# Side-chain replacements in a minibinder against a bacterial DUF3842 domain-containing protein

The target, a DUF3842 domain-containing protein: MKIAVIDGQGGGIGRVIVEKLRNELGQSCSIIALGTNAVASSMMLKAGANEGASGENAVTYSLKRADIIAGSVAILAANSYSGELTPRMAEAIASSEAIKILIPLNRCGIEISGANDEPLPIQVDHLVNRVKNIYDRISSSPSF

The starting 64-residue minibinder: SEALERMRARNALLLKLFRELAAEGVRVYGSDPSVSFDEFIAELQEAYDRDEDFRDGDIYIKAN

Predicted complex (target, then binder):
């Protein structure tokens, strides 16, 4: 199972997601760090991702290998992260068959009806637990 | 200027991060297979030394 973690700016949210995923799933999960810029992808690599990419074509191409896409809900918004997340990148994320597990905290004017206002660390814990439940279900299925 | 200061900080941070990753056996590649890792780092170092914008383009990062 491959998990794509997508972030921009300095990779701060993505770094926390990668750290907690690695802590909870150990070395058996494959994490792809996709940055809207090279700083973000590199920071997530240092946090424990297995591989990474940045750049419009590199990110779009790498997304095809993901089973799960994780990050801020902002990654679905064209021109988020001050324009670093291009419309083509947003389309590729949204149209991917991967399961999107997203934190509702963002700065692109997206509000999700029914979402609570828990602090970022708690929101990341919820994301990680959701990923872990999917991972455990798939990994324990012997009929592959 | 503020733009120049931000560019300098970005180049310095990229250089630091790419070198730290390389020390851990994690290599950074561009889309051009004829450009080695050493050449890629040299280009970033030159951009840093000249206060020039480093265009990172498409980048792939892989552990060995």
């Amino acid at each position: 199972m491959k998990i794509a973690v997508i972030d921009g700016q300095g990779g701060g949210i993505g770094r926390v997601i990668v750290e907690k995923l690695r802590n909870e799933l150990g070395q058996s999960c494959s994490i792809i760090a996709l940055g809207t810029n090279a700083v973000a992808s590199s920071m997530m690599l240092k946090a424990g991702a297995n591989e990474g990419a940045s750049g419009e074509n590199a990110v779009t191409y790498s997304l095809k290998r993901a089973d799960i896409i994780a990050g801020s809900v902002a990654i679905l918004a064209a021109n988020s992260y001050s324009g670093e997340l291009t419309p083509r990148m947003a389309e590729a994320i949204a149209s991917s068959e991967a399961i999107k597990i997203l934190i509702p905290l963002n700065r692109c004017g997206i509000e999700i009806s029914g979402a609570n206002d828990e602090p970022l660390p708690i929101q990341v814990d919820h994301l990680v637990n959701r990923v872990k439940n999917i991972y455990d279900r798939i990994s324990s299925s012997p009929s592959f | 200027s503020e733009a120049l200061e931000r560019m300098r900080a970005r180049n310095a941070l990229l250089l630091k991060l790419f070198r730290e990753l390389a020390a851990e056996g994690v290599r950074v590649y561009g889309s051009d297979p004829s450009v080695s890792f050493d050449e890629f780092i040299a280009e970033l170092q030159e951009a840093y030394d000249r206060d020039e914008d480093f265009r990172d383009g498409d980048i792939y990062i892989k552990a060995n």

The site combined a target helix, spanning A38 to K46, with the neighbouring strand from E51 to S54 and the start of the next helix. The binder's first helix laid L13, L14, L17 and L21 against the target helix, while its E20 and E24 formed salt bridges with target K46. The binder's second strand paired with the target's, backbone to backbone, through I59 and I61, and binder D58 and Y60 rested against target A58.

No assay was run; all structures and effects on binding were predicted by a model. Each mutant was built on, and compared with, the best design so far, called the incumbent.

## E20Q + I59S

The predicted consequence of E20Q + I59S was greatly weakened binding. No reliable complex emerged. Glutamine removed a charge that had paired with target K46, and serine put a weaker strand former opposite target S54. Either could have been responsible, and the starting design remained the incumbent.

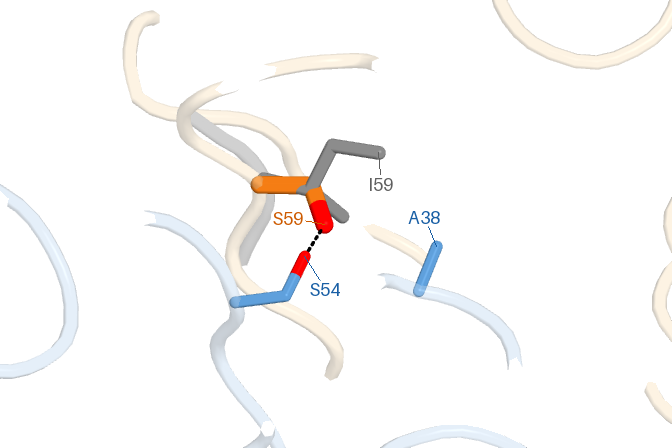
I59S beside target A38 and S54, with the old side chain gray, the new one orange and target residues blue. Throughout, dashed lines are the polar contacts of just the one model drawn; the text counts only contacts that most of the models share.

## I61L + A63K

Against the incumbent, I61L + A63K won by a wide margin on predicted affinity. Binder L61 kept the backbone bond to target G52 and added S42 to its packing against S41, L45 and G52. Where binder A63 had only grazed target N50, lysine packed against it and hydrogen-bonded to the backbones of A49 and N50. Binder V26 also reached target L45. This mutant could not separate the two replacements, and both were carried forward.

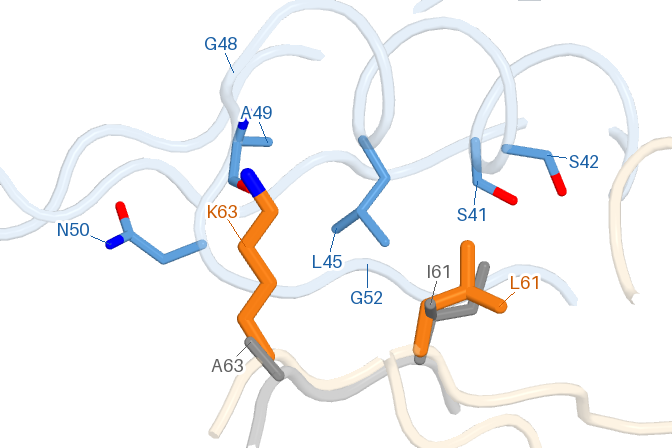
I61L + A63K among target S41, S42, L45, A49, N50 and G52.

## I59V

The modelled outcome of I59V for target engagement was essentially no change. Valine kept the backbone bond to target S54, and binder K63 gained packing against target L45. A main-chain contact was plausibly served equally well by either β-branched, strand-favoring residue. The incumbent kept I59.

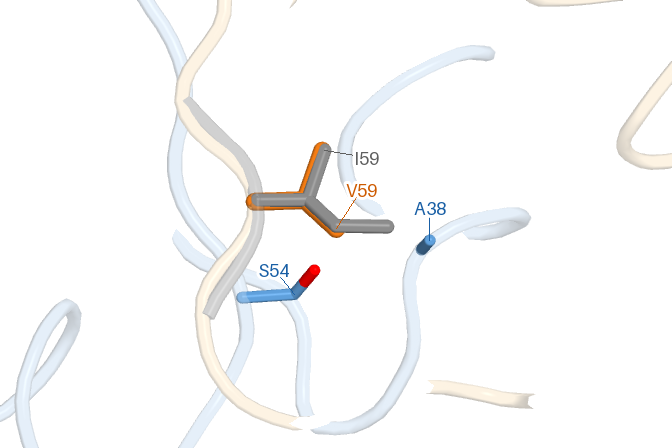
I59V beside target A38 and S54.

## L17W

L17W was flagged as probably far looser than the incumbent in the model. Leucine had sat in the middle of the helical interface against target V39, S42, M43 and K46; with tryptophan, the binder could not be placed with confidence. The indole was presumably too large for that space, and L17 stayed.

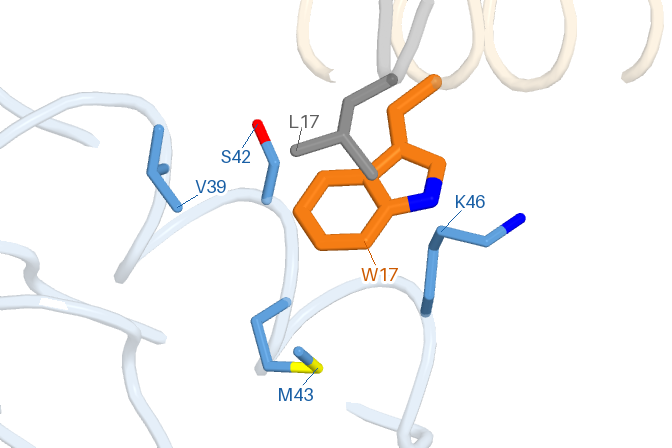
L17W among target V39, S42, M43 and K46.

## F18I

When F18I went into the binder's first helix, predicted affinity fell. Phenylalanine had packed against target A38, whereas isoleucine only brushed target S42. A new bond from binder K63 to the backbone of target L45 did not compensate. The shorter, branched side chain may have left a gap where the ring had been, and it was dropped.

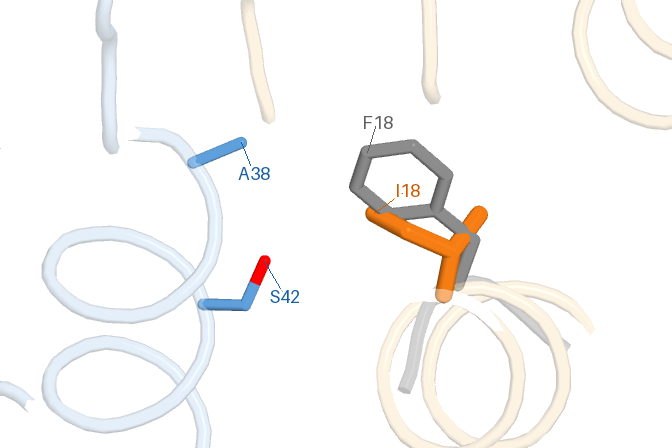
F18I beside target A38 and S42.

## L21F + R55G

In the model, L21F + R55G roughly preserved binding. Phenylalanine covered target S42, L45 and K46 as leucine had, and binder loop position 55 made no lasting contact either way. Binder K63 traded packing on target N50 for contacts with L45, while binder L17 and F18 lost their hold on target V39 and A38, respectively. The ring seemed to be accommodated by small rearrangements, but neither replacement was kept.

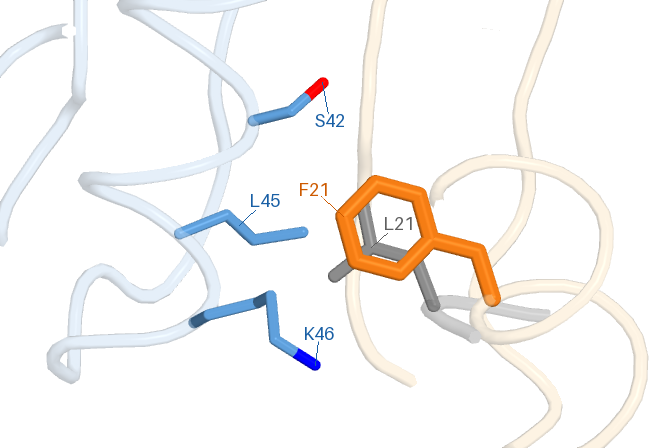
L21F against target S42, L45 and K46.

## L61I + K63N

L61I + K63N lost to the incumbent on computed affinity. Isoleucine kept the strand pairing with target G52 but gave up S42. Asparagine lost the bonds to the backbones of target A49 and N50, hardly reaching the latter, and binder F18 slipped off target A38. A less secure binder C-terminus was one possible cause, though neither replacement was isolated here. Both were discarded.

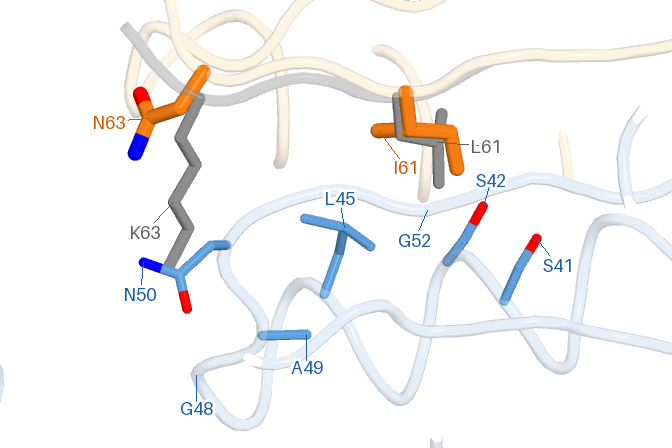
L61I + K63N among target S41, S42, L45, A49, N50 and G52.

## E24S

For predicted engagement of the target, E24S made little difference. Serine gave up the salt bridge to target K46. Elsewhere, binder L17 lost target M43 and binder K63 gained contacts with target L45. The bridge appeared dispensable, perhaps because binder E20 still paired with the same lysine. The incumbent was unchanged.

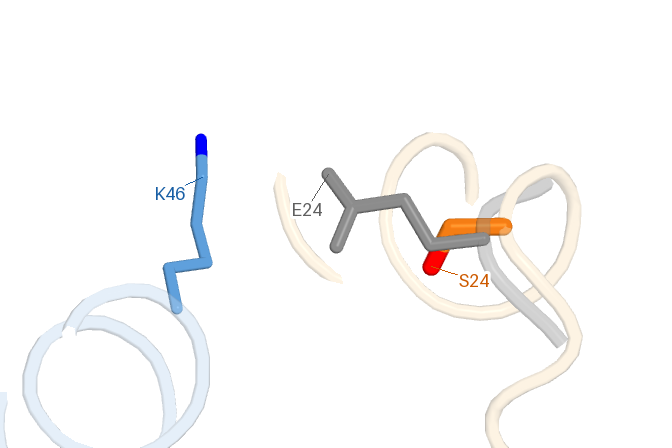
E24S beside target K46.

## D58W

The prediction flagged D58W as probably much looser than the incumbent. Aspartate had hydrogen-bonded to the backbone of target N57 and A58, at the start of a helix, where exposed amides suit a small, negatively charged side chain. Tryptophan instead lay against target A38 and paired its backbone with S54. Binder D56 moved onto target S54 and G55, while binder I59 lost its strand bond and Y60 left target A58. Losing the helix cap had apparently disturbed the strand pairing, and D58 was retained.

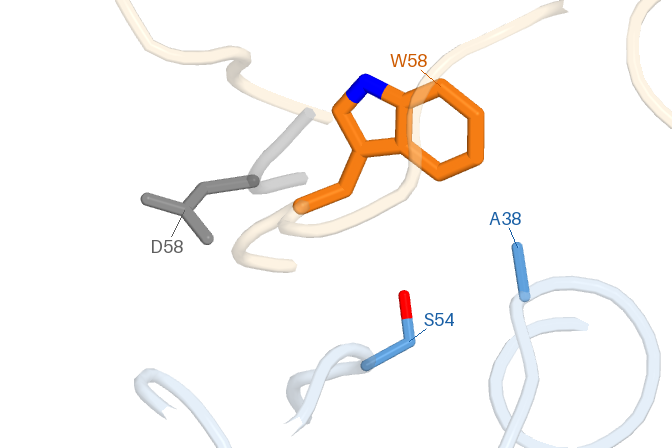
D58W near target A38 and S54, with the old binder laid onto the new pose.

## Y60L

With Y60L in the binder's second strand, expected affinity dropped. Tyrosine had packed against target A53 and A58; leucine only skimmed these and G52. Binder L61 also lost target S41, although binder D58 gained target G55. Leucine probably lacked the reach and flat surface to span the target's strand and helix, so Y60 stayed.

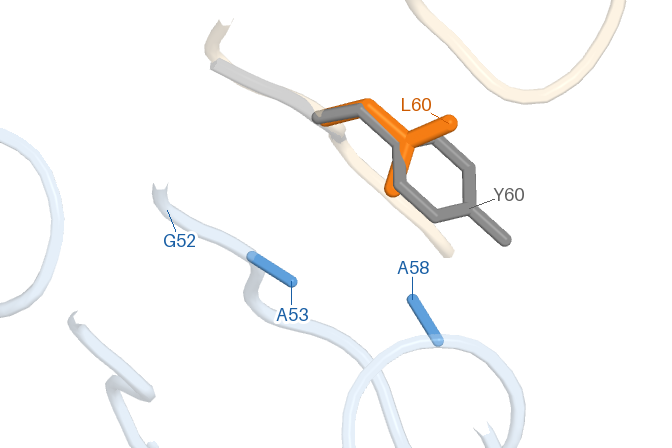
Y60L beside target G52, A53 and A58.

## L21V

The computed consequence of L21V was weakened binding. Valine still met target L45 and K46 but fell short of S42. Binder E24 lost its salt bridge, and binder K63 gained packing against target L45. Since E24S had shed that bridge harmlessly, valine's shorter reach or poorer fit to a helix was the likelier cause. L21 was kept.

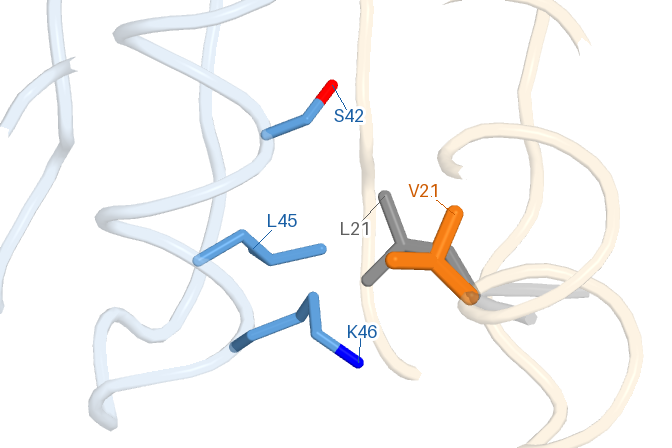
L21V against target S42, L45 and K46.

## E24Q + L61K

Against the incumbent, E24Q + L61K lost heavily on predicted affinity and was set aside. The model found no convincing bound arrangement. Glutamine removed a charge facing target K46, a loss tolerated in E24S. Suspicion therefore fell on lysine, which put a charge where leucine had nestled among target S41, S42, L45 and G52, though it was not tested alone.

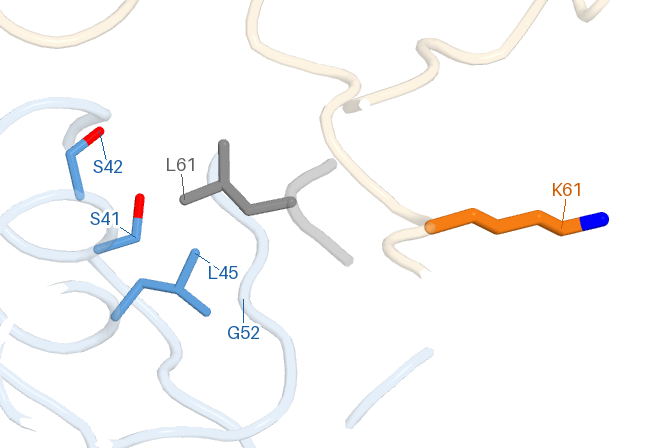
L61K among target S41, S42, L45 and G52, with the mutant laid onto the earlier design's pose.

## D58V + L61N

The outcome of D58V + L61N for modelled engagement was a large loss. Valine, unable to cap the helix at target N57 and A58, bonded through its backbone to target S54, which binder I59 released, much as with D58W. Asparagine lost the pairing with target G52 and made only glancing contact with L45, N50 and E51. Binder V26 and Y60 also lost packing. With both ends of the strand disturbed, neither replacement could be singled out, and neither was kept.

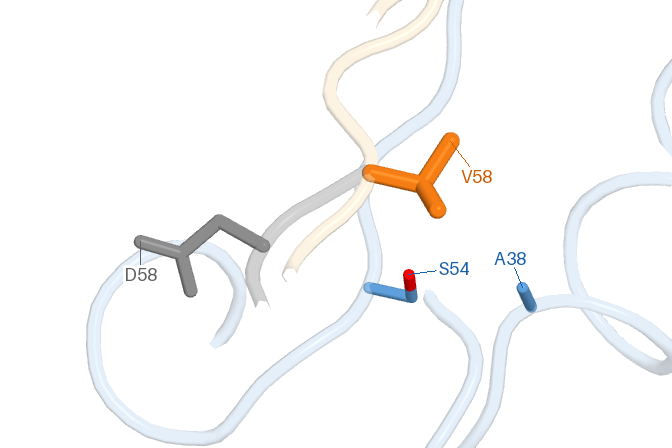
D58V near target A38 and S54, with the old binder superimposed on the new pose.

## L14A

L14A was flagged as probably tighter than the incumbent in the prediction. Leucine, in the binder's first helix, had packed against target A38 and V39, which alanine scarcely touched. The contacts did not explain the gain; relief of crowding or alanine's preference for helices might have contributed. This mutant became the incumbent.

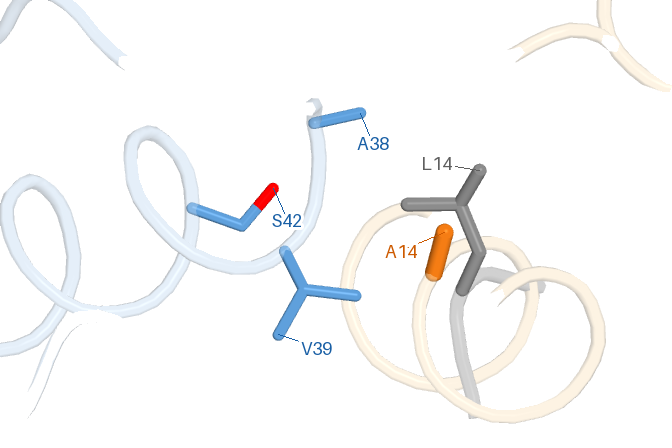
L14A beside target A38, V39 and S42.

## F18R

When F18R was introduced, predicted affinity fell sharply. No dependable complex remained to inspect. Arginine put a flexible, charged group where the ring had met target A38. Together with F18I, this suggested a need for a large nonpolar side chain, possibly to support the binder's own fold as well. F18 stayed.

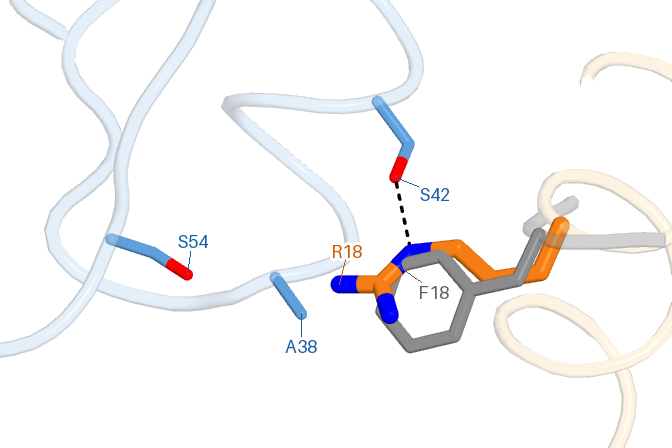
F18R near target A38, S42 and S54.

## L21G + Y60V

L21G + Y60V had the predicted consequence of severely weakened binding. The binder's position on the target became uncertain. Glycine removed the side chain covering target S42, L45 and K46 and probably destabilized the binder's helix, while valine removed the ring over target A53 and A58. Smaller residues had already fared worse at each position, so both may have contributed. Neither was retained.

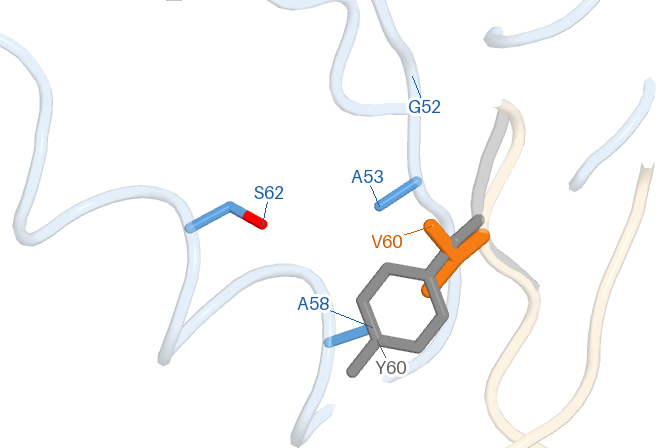
Y60V near target G52, A53, A58 and S62.

## L61I

Against the incumbent, L61I won on computed affinity. In this background, leucine and isoleucine both packed against target S41, L45 and G52 and paired with the G52 backbone. Binder R55 gained target E84, while binder K63 lost its backbone bond to target N50. These contacts offered no clear explanation, though isoleucine's preference for strands may have helped.

The return to I61 was carried forward. It hinted that position 63 had driven the outcomes of I61L + A63K and L61I + K63N, although those mutants lacked L14A.

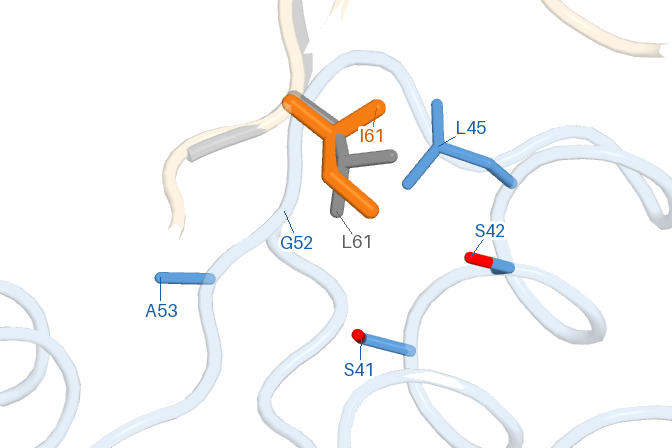
L61I among target S41, S42, L45, G52 and A53.

## R55N

R55N left predicted engagement about where it was. Arginine had packed against target N37 and E84; asparagine kept N37, lost E84 and hydrogen-bonded to the backbone of target A38. The binder loop seemed able to exchange one peripheral contact for another, and the incumbent kept R55.

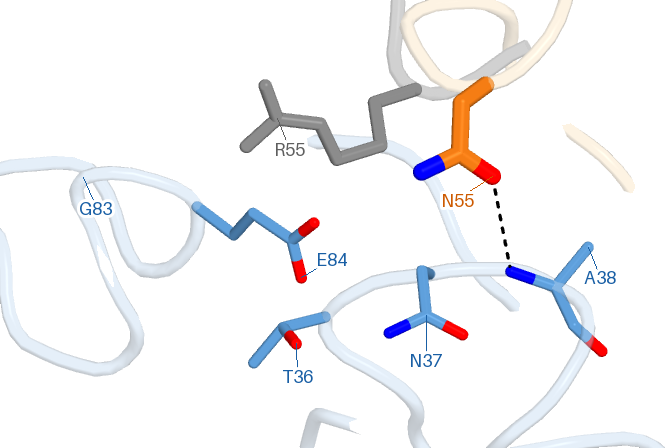
R55N near target T36, N37, A38, G83 and E84.

## G57Y

The model flagged G57Y as probably tighter than the incumbent. Like glycine, tyrosine only grazed target S54 and G55, so direct contact did not account for the result. Elsewhere, binder R55 bonded to the backbone of target G83, and binder Y60 and K62 packed against target A53 and E51, respectively, while binder K63 lost packing on target N50. Replacing a flexible glycine may have steadied the loop leading into the strand. Y57 was kept.

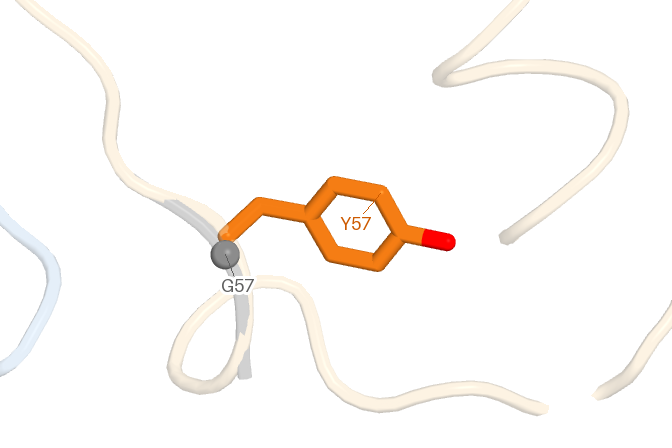
G57Y, with no target residue close enough to be drawn.

## The best design and what the target favored

The best design overall: SEALERMRARNALALKLFRELAAEGVRVYGSDPSVSFDEFIAELQEAYDRDEDFRDYDIYIKKN

It differed from the start by L14A + G57Y + A63K and was predicted to bind far better, with a confidently modelled interface.

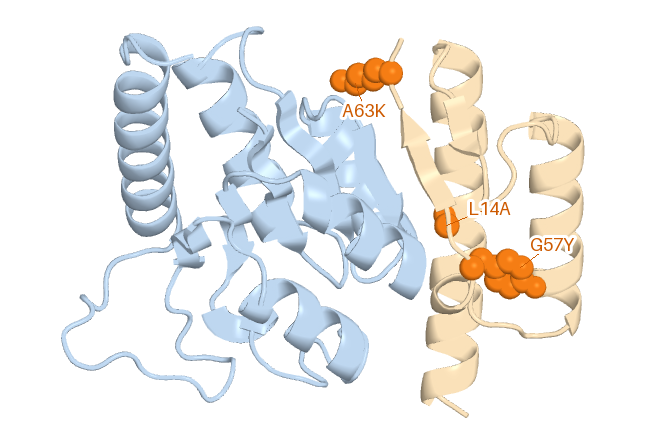
The whole final complex, with the target pale blue, the binder pale orange and the side chains of L14A, G57Y and A63K as orange spheres.

Against the target helix, the predictions favored a nonpolar face of well-matched size: leucine at binder position 17, phenylalanine at 18, and leucine or perhaps phenylalanine at 21, with alanine preferred to leucine at 14. Binder E20 and E24 complemented target K46, although E24 was dispensable and E20 was never replaced alone.

Along the target strand, they favored a helix-capping aspartate at binder position 58, isoleucine or valine at 59, tyrosine at 60, and isoleucine or, less well, leucine at 61. Lysine at 63 appeared to secure one end of this segment, and tyrosine at 57 seemed to help the other indirectly. Binder position 55 was permissive.

The predictions argued against tryptophan at binder position 17, isoleucine or arginine at 18, smaller side chains at 21 or 60, and hydrophobic residues at 58. Serine at 59 and charged or polar residues at 61 also looked unfavorable, though that evidence came only from double mutants.